# Reshaping an antibody against a fungal prolyl isomerase

The target was a peptidyl-prolyl cis-trans isomerase from the Leotiomyceta fungi, a type of enzyme that helps proteins fold by flipping the peptide bond before proline.

Target sequence: MGKNNAKASGGDKKAKGNQKGGDAKGTDKGKMKGGQSINVRHILCEKFSKKEEALEKIRNGSKFDDVAREYSEDKARAGGSLGWKNKGDLDPSFEEVAYGLEESSTGKPVIGEAKTGFGYHIIMVEGRK

The binder was an antibody Fv, with heavy-chain and light-chain variable domains.

Starting design: VH: EVQLVESGGGLIQPGGSLRLSCAASGLTLSNYAMHWVRQAPGKGLEWVSVLGLGGFQDYADSVKGRFTISRNNSKNTLYLQMNSLRAEDTAIYYCARALRFSFDSWGQGTLVTVSS VL: DIQMTQSPSSVSASVGDRVTITCRASQGIRNDLAWYQQKPGKAPQLLIYAASNLQSGVPPRFSGSGSGTDFTLTITSLQPEDFASYYCQQTFDGPPYTFGGGTKVEIK

The predicted pose of the binder on its target:
């Protein structure tokens, strides 16, 4: 219903592969069940060099949401927040990066990068469920 | 003073591999997007690859899957690993720093010749 | 990819002449265009960024103009040291940052 995913949603949704069913982790506490939904933020820039400027600010200690308000061409007023997303809701290249990120906060972000048809993304994940 | 010095070029057979290096002084490579640009003998400039300051990579279609850009921050050195080389890869290879939507610093280049 | 068409491919001119080189993009690129000079046997050097801004140290006889799809590099009084090849480059949005085919300026 309503795939109003901001610019992180791919226009071309490739075949949705089923995620693996593995769910039990004996000693591995780093991976938890219920990691199919993520609470995600991004900074979208059409220009590569603008994305590089935004990234420099994050690496120099600026908060992710503040940089998003200044630099992002999507959801800037929300500090880049896309809210909770399930697998399949996002562009495949964005989603592959986002699901690989550890949870973090805007003050100490763990980030990844992706390119989509909308431009260049800097991505962080604030939560999983 | 910013200096970029390429090395690792030479003569190689088709199908071979080479790794180019770009040693930087007067700048910290990991603070900038770094590019490779090549120029076939007597021809124009062709963009090859970028490494963003955060590690983002992109490549010209003509080299995708064969070339890999990387850097070693402790050596302040950019690399271009070139595999499955073809005659059309023959060129002088330059590394360049991006600043203000342009390439404001270039190395002197290193020649790669791919020939039987 | 954005195609950059540069003309002429070569020009012969005398010292003191005005030389004009044009570059056309296959789509609008706003002002995201750079110009480079390459002297024989040397690496390219940046002349102009963002269509019209002179790089530090570039003589004022060089100027750039244009926006959208049509761009011009002008040398208002050609000097002997201006014998070189000149390239435009689009830097619109992101790589690939394609170059024009080049213009060789020969001093006569």
């Amino acid at each position: 219903m309503g795939k109003n995913n901001a610019k992180a949603s791919g226009g071309d949704k490739k075949a949705k592969g089923n995620q693996k069913g593995g769910d039990a982790k004996g000693t591995d506490k780093g991976k938890m069940k219920g990691g199919q939904s993520i609470n995600v933020r991004h900074i979208l820039c059409e220009k590569f060099s603008k994305k590089e400027e935004a990234l420099e600010k994050i690496r120099n200690g600026s908060k992710f949401d503040d940089v998003a308000r200044e630099y992002s061409e999507d959801k800037a007023r929300a500090g880049g927040s896309l809210g909770w997303k399930n697998k399949g809701d996002l562009d495949p290249s964005f989603e592959e990066v986002a699901y690989g990120l550890e949870e973090s906060s805007t003050g100490k972000p763990v980030i990844g990068e992706a390119k989509t048809g909308f431009g260049y993304h800097i991505i962080m994940v604030e939560g999983r469920k | 003073e910013v200096q970029l010095v390429e090395s690792g070029g030479g003569l190689i057979q088709p199908g071979g591999s080479l790794r180019l290096s770009c040693a930087a002084s007067g700048l910290t490579l990991s603070n900038y997007a770094m590019h490779w640009v090549r120029q076939a003998p007597g021809k124009g400039l062709e963009w090859v690859s970028v490494l963003g300051l955060g590690g983002f990579q992109d490549y010209a279609d003509s080299v995708k899957g064969r070339f890999t850009i990387s850097r070693n921050n402790s050596k302040n050195t950019l690399y271009l690993q070139m595999n499955s080389l073809r005659a059309e890869d023959t060129a002088i290879y330059y590394c360049a720093r991006a600043l203000r939507f342009s390439f404001d610093s270039w190395g002197q280049g290193t020649l790669v010749t791919v020939s039987s | 990819d954005i195609q950059m068409t540069q003309s002429p491919s070569s020009v012969s001119a005398s010292v003191g002449d005005r030389v004009t080189i044009t570059c056309r993009a296959s789509q609008g690129i706003r002002n995201d265009l750079a110009w480079y000079q390459q002297k024989p046997g040397k690496a390219p050097q940046l002349l102009i960024y963002a269509a019209s801004n002179l790089q530090s140290g570039v003589p004022p006889r060089f100027s750039g103009s244009g926006s959208g799809t049509d761009f011009t590099l002008t040398i208002t009084s050609l000097q002997p040291e201006d014998f070189a090849s000149y390239y435009c480059q689009q830097t619109f949005d992101g790589p690939p940052y394609t170059f024009g085919g080049g213009t060789k300026v020969e001093i006569k």

The site on the target centred on a helical stretch from F48 to N60, flanked by loop residues E46 and K47 and strand residues E113 and Y120. It mixed charged side chains with the hydrophobic F48 and L55.

Numbering runs sequentially along each chain and follows no antibody scheme. Nothing was measured in the lab: every structure and outcome here was a computational prediction. Each step was made on the best design so far and compared with it.

## Step 1: heavy-chain L53I

Heavy-chain L53, in CDR-H2, made backbone hydrogen bonds to target E52 and R59 and lay against E52, L55 and E56. With isoleucine there, computed binding went up, and the substitution was kept.

I53 preserved the hydrogen bonds and packed against target L55, E56 and R59. Isoleucine branches closer to the backbone than leucine, a shape that may have fitted this face of the helix better.

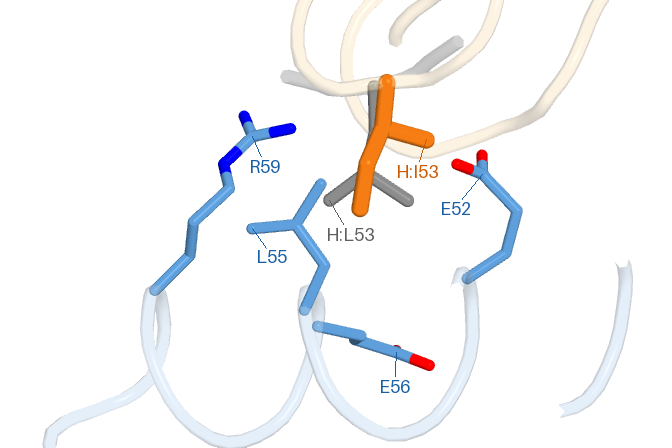
Heavy-chain L53I beside target E52, L55, E56 and R59, with the old side chain in gray, the new one in orange and target residues in blue. The close-ups each come from a single predicted structure, whose polar contacts are dashed; a bond that most other predictions lack is treated as absent in the text.

## Step 2: heavy-chain G54Y

Next door, heavy-chain G54 only grazed target L55 and E113. Tyrosine was predicted to be strongly deleterious and was dropped.

The variant could not be placed reliably on the target, leaving no contacts to interpret. A broad, rigid ring may have been the wrong shape for the space.

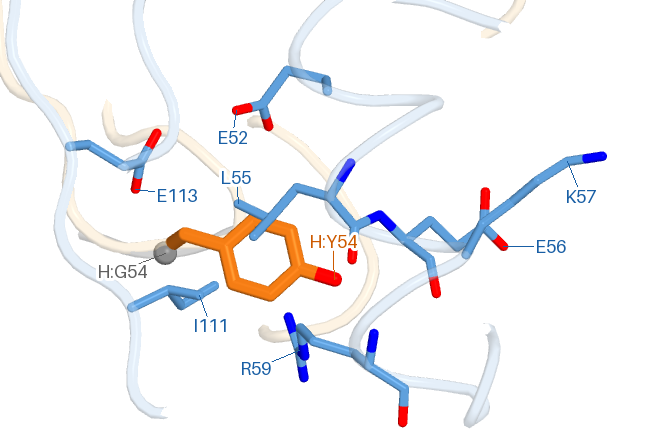
Heavy-chain G54Y overlaid on the earlier pose, near target L55, I111 and E113.

## Step 3: light-chain R30Q

Light-chain R30, in CDR-L1, sat near target K47, one positive charge beside another. The change to glutamine was predicted to be neutral, so arginine stayed.

Q30 hydrogen-bonded to target K47, with small packing gains and losses elsewhere. Removing a repulsion sounds helpful, but water may already have screened this one.

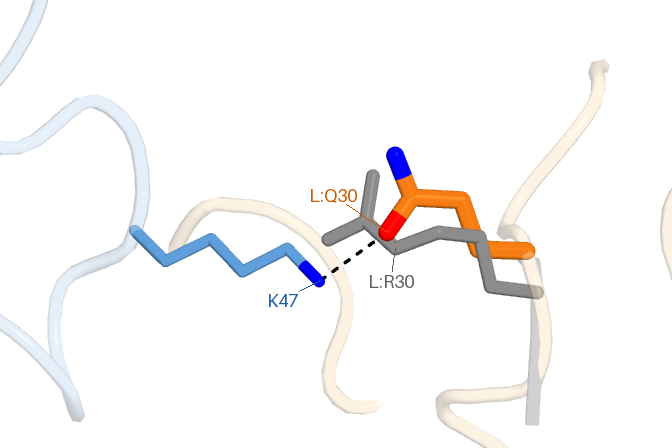
Light-chain R30Q beside target K47.

## Step 4: light-chain D93S and G94N

In CDR-L3, light-chain D93 pressed against the similarly charged target E46 and shared a backbone-to-backbone hydrogen bond with F48. Light-chain G94 brushed target F48 and Y120. With serine and asparagine substituted, computed binding fell sharply, and the pair was discarded.

No dependable pose emerged. The loop may have needed glycine's backbone freedom, although the two effects could not be separated.

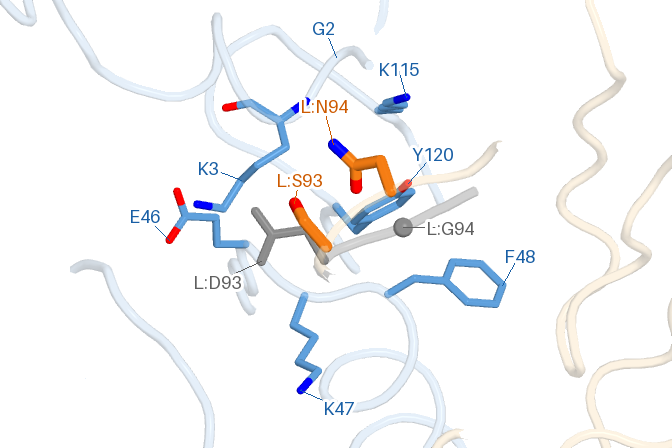
Light-chain D93S and G94N overlaid on the earlier pose, near target E46, K47, F48 and Y120.

## Step 5: heavy-chain I53H

Heavy-chain I53 rested on target L55, E56 and R59, with its backbone bonded to E52 and R59. Histidine made the modelled interface deteriorate severely, so isoleucine remained.

The binder's position became uncertain. A flat, polar ring was probably a poor replacement for an aliphatic group beside target L55.

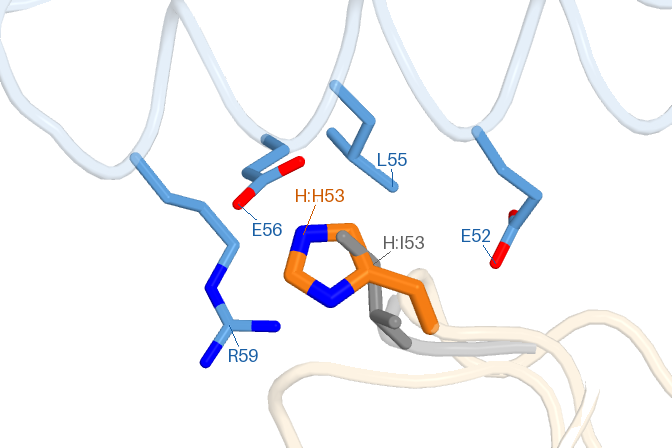
Heavy-chain I53H overlaid on the earlier pose, near target E52, L55, E56 and R59.

## Step 6: heavy-chain S30F and light-chain D93L

Heavy-chain S30, in CDR-H1, made a backbone hydrogen bond to target R59, while light-chain D93 still faced target E46 and bonded to the F48 backbone. With phenylalanine and leucine in their places, the modelled interface improved, and both were carried forward.

Heavy-chain F30 kept its hydrogen bond and added packing against target D23 and R59. Light-chain L93 held the E46 and F48 contacts without the negative charge, and light-chain R30 formed a salt bridge to target E46. The extra packing, the relief of repulsion, or both could have been responsible.

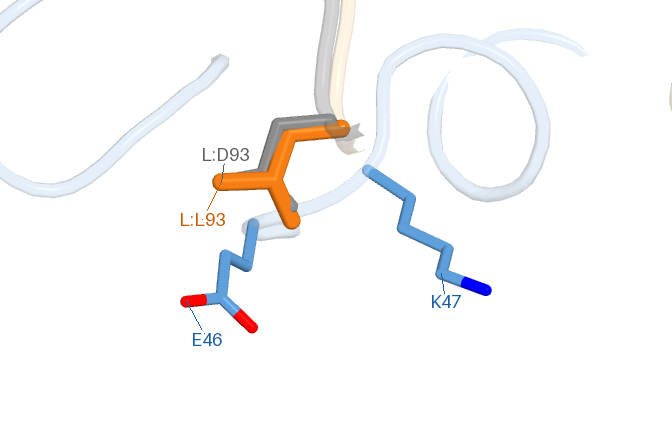
Light-chain D93L near target E46 and K47, with the old binder overlaid on the new pose.

## Step 7: light-chain L93N

Light-chain L93 leaned on target E46 and made the backbone bond to F48. Asparagine left computed binding about level, and leucine was retained.

N93 kept both contacts and added a hydrogen bond to target E46, while the salt bridge from light-chain R30 disappeared. Position 93 apparently did not need to be hydrophobic, since a similarly sized, uncharged polar residue served as well.

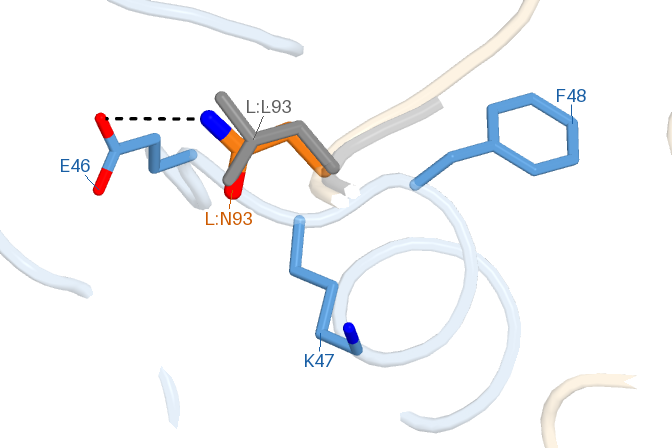
Light-chain L93N beside target E46, K47 and F48.

## Step 8: heavy-chain I53Y and G54M

Heavy-chain I53 lay along target L55, E56 and R59, and G54 made only glancing contacts, including L55 and E113. Tyrosine and methionine together were predicted to be deleterious and were not adopted.

Y53 packed on the same residues, but its hydrogen bond to target R59 no longer used the backbone. M54 reached target L55 and I111. Given step 5, the ring at 53 was a plausible culprit, though neither substitution was tested alone.

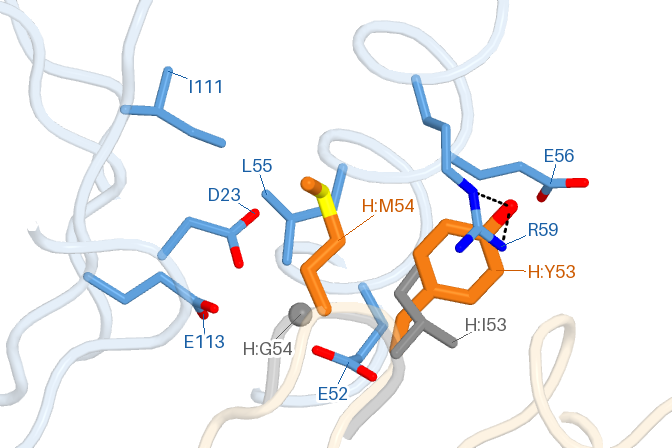
Heavy-chain I53Y and G54M among target E52, L55, E56, R59 and I111.

## Step 9: heavy-chain F101A and light-chain P95R

Heavy-chain F101, in CDR-H3, lightly touched target K47 and S49, and light-chain P95, in CDR-L3, sat against target F48. With alanine and arginine, computed binding went down steeply, and both were rejected.

The binder shifted. A101 merely skimmed target S49, R95 left F48 for a faint contact with Y120, and light-chain L93 lost its backbone bond to F48. Losing proline's rigid ring may have loosened the hold around F48, though removing the phenylalanine could also have contributed.

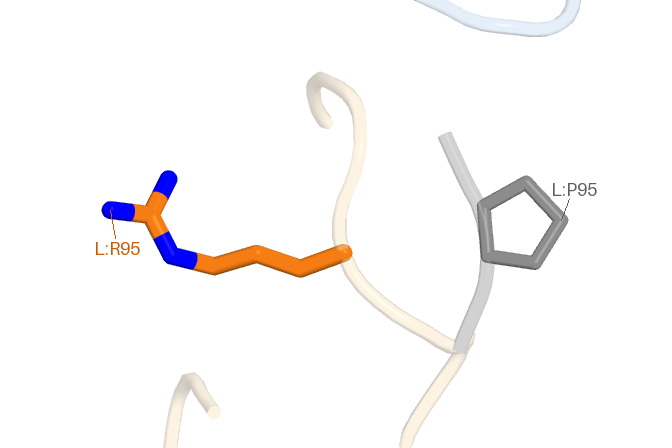
Light-chain P95R with the old binder overlaid on the new pose and no target residue close enough to draw.

## Step 10: heavy-chain F30S and light-chain P95A

Heavy-chain F30 covered target D23 and R59, and light-chain P95 packed against target F48. Restoring serine at the first and putting alanine at the second was predicted to be highly deleterious, so neither was kept.

No convincing pose was found. Earlier designs had docked with serine at heavy-chain 30, which cast suspicion on the loss of proline without proving it.

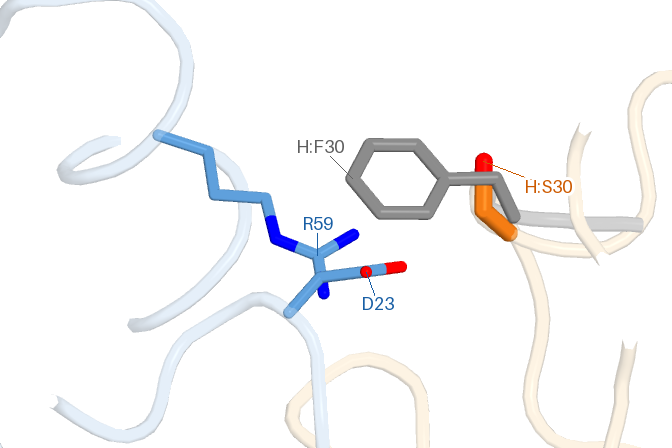
Heavy-chain F30S overlaid on the earlier pose, near target D23 and R59.

## Step 11: light-chain R30Y and L93E

Light-chain R30 formed a salt bridge with target E46 and lay near K47, while L93 contacted E46 and the F48 backbone. With tyrosine and glutamate, the modelled interface deteriorated greatly, and the variant was set aside.

Its placement was too uncertain to read contacts from. The pair removed a positive charge and added a negative one near target E46, so repulsion was a reasonable guess.

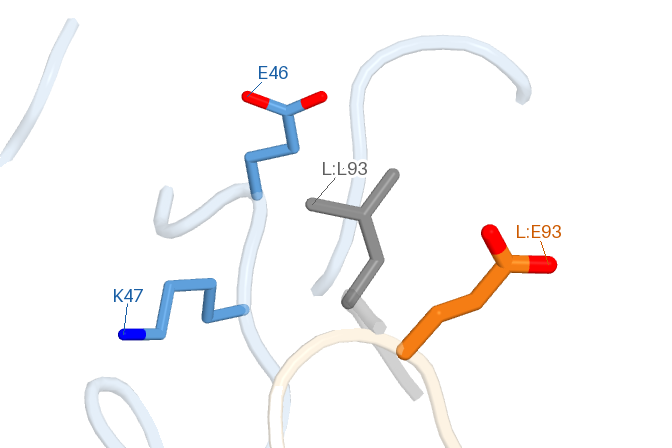
Light-chain L93E near target E46 and K47.

## Step 12: heavy-chain I53H and G55Y

Heavy-chain I53 held its place on the target helix, bonded to E52 and R59, while heavy-chain G55 hardly reached target G22 and E113. Histidine and tyrosine sent computed binding far down, and the best design so far stood.

The pose moved. Y55 gained a backbone hydrogen bond to target E113, but heavy-chain H53 and F30 both lost theirs to R59. Histidine had already been damaging alone, so tyrosine's share was unclear.

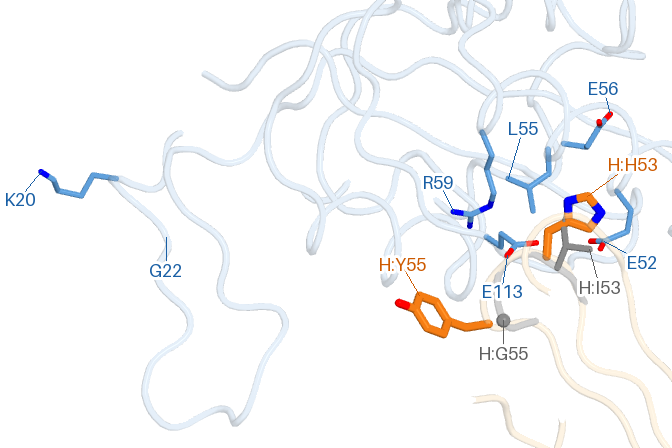
Heavy-chain I53H and G55Y near target E52, L55, E56, R59 and E113.

## Step 13: heavy-chain Y32N

Heavy-chain Y32, in CDR-H1, had no lasting contact with the target. Asparagine was predicted to be neutral and was not carried forward from this step.

N32 made no consistent contact either, which probably explained the tolerance. Elsewhere, heavy-chain R100 gained a salt bridge to target E53, and heavy-chain I53 lost its packing on R59.

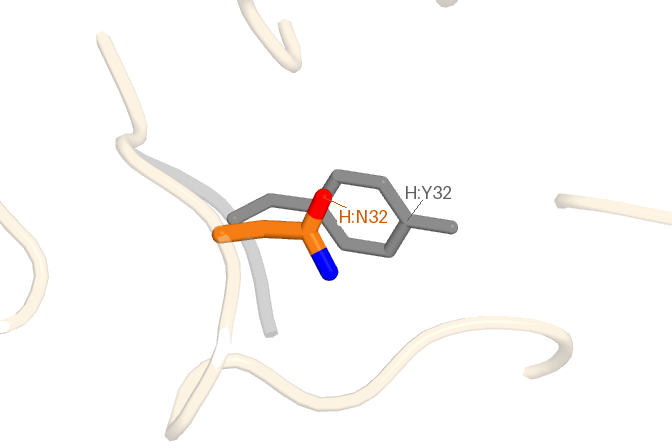
Heavy-chain Y32N, with no target residue close enough to draw.

## Step 14: heavy-chain Y32N and G54L

Heavy-chain Y32 stood clear of the target, and G54 only brushed residues such as L55 and E113. Asparagine and leucine together were predicted to be beneficial, and this became the best design so far.

N32 still made no steady contact, but L54 nestled against target L55, I111, G112 and E113. Heavy-chain F56 gained a backbone hydrogen bond to target E113, and heavy-chain A33 and I53 packed on E52. Since Y32N alone had been neutral, leucine probably drove the gain, filling a partly hydrophobic gap between helix and strand that had not suited tyrosine.

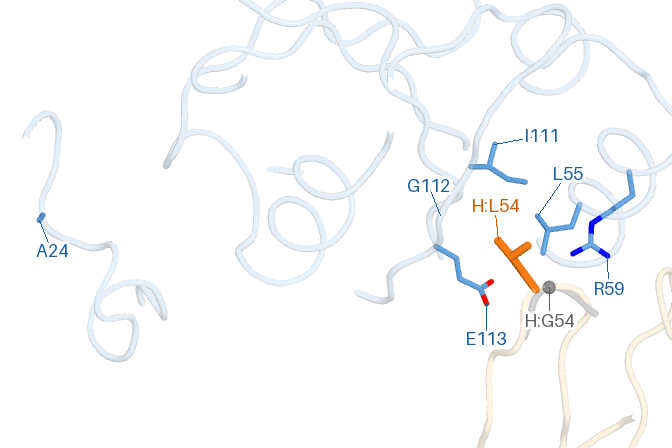
Heavy-chain G54L beside target L55, I111, G112 and E113.

## Step 15: light-chain D32F

Light-chain D32, in CDR-L1, formed a salt bridge with target K47. With phenylalanine, computed binding went down, so aspartate stayed.

F32 packed against the lysine, and light-chain R30 lost its salt bridge to target E46 and sat near K47 instead. Hydrophobic contact apparently could not replace the charge pairing.

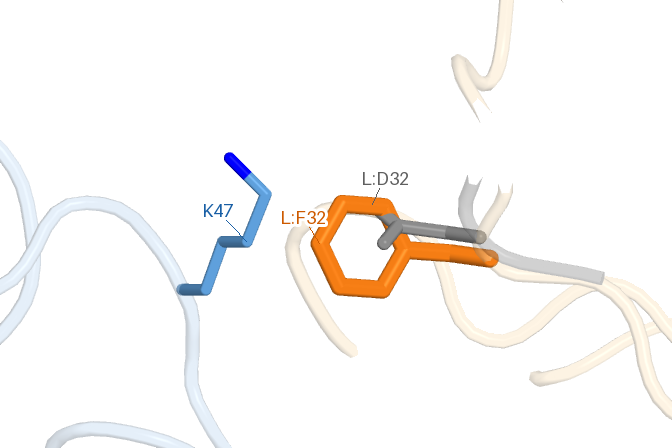
Light-chain D32F beside target K47.

## The resulting design

The overall best came from step 14, carrying heavy-chain S30F, Y32N, L53I and G54L with light-chain D93L. Its interface was confidently modelled, and its computed binding was far above that of the start.

Final design: VH: EVQLVESGGGLIQPGGSLRLSCAASGLTLFNNAMHWVRQAPGKGLEWVSVLGILGFQDYADSVKGRFTISRNNSKNTLYLQMNSLRAEDTAIYYCARALRFSFDSWGQGTLVTVSS VL: DIQMTQSPSSVSASVGDRVTITCRASQGIRNDLAWYQQKPGKAPQLLIYAASNLQSGVPPRFSGSGSGTDFTLTITSLQPEDFASYYCQQTFLGPPYTFGGGTKVEIK

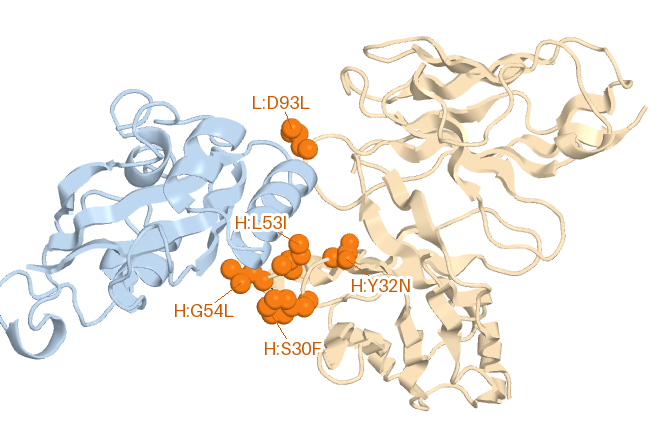
The whole final complex, with the target in pale blue, the binder in pale orange and side chains that differ from the start as orange spheres.

## What this target wants

Along the target helix, the predictions favored aliphatic side chains in CDR-H2: isoleucine at heavy-chain 53, with backbone bonds to target E52 and R59, and leucine at 54, reaching L55 and I111. Phenylalanine at heavy-chain 30 covered target R59, though its benefit was never isolated.

Target F48 was held by heavy-chain V50 and F56, light-chain P95 and the backbone of light-chain 93. Beside it, the predictions favored an uncharged leucine or asparagine at light-chain 93, facing target E46, and aspartate at light-chain 32, paired with target K47.

They argued against rings at heavy-chain 53 and 54 and against losing the K47 salt bridge. On the weaker evidence of paired substitutions, they also discouraged placing an acid beside target E46 or replacing light-chain G94 or P95.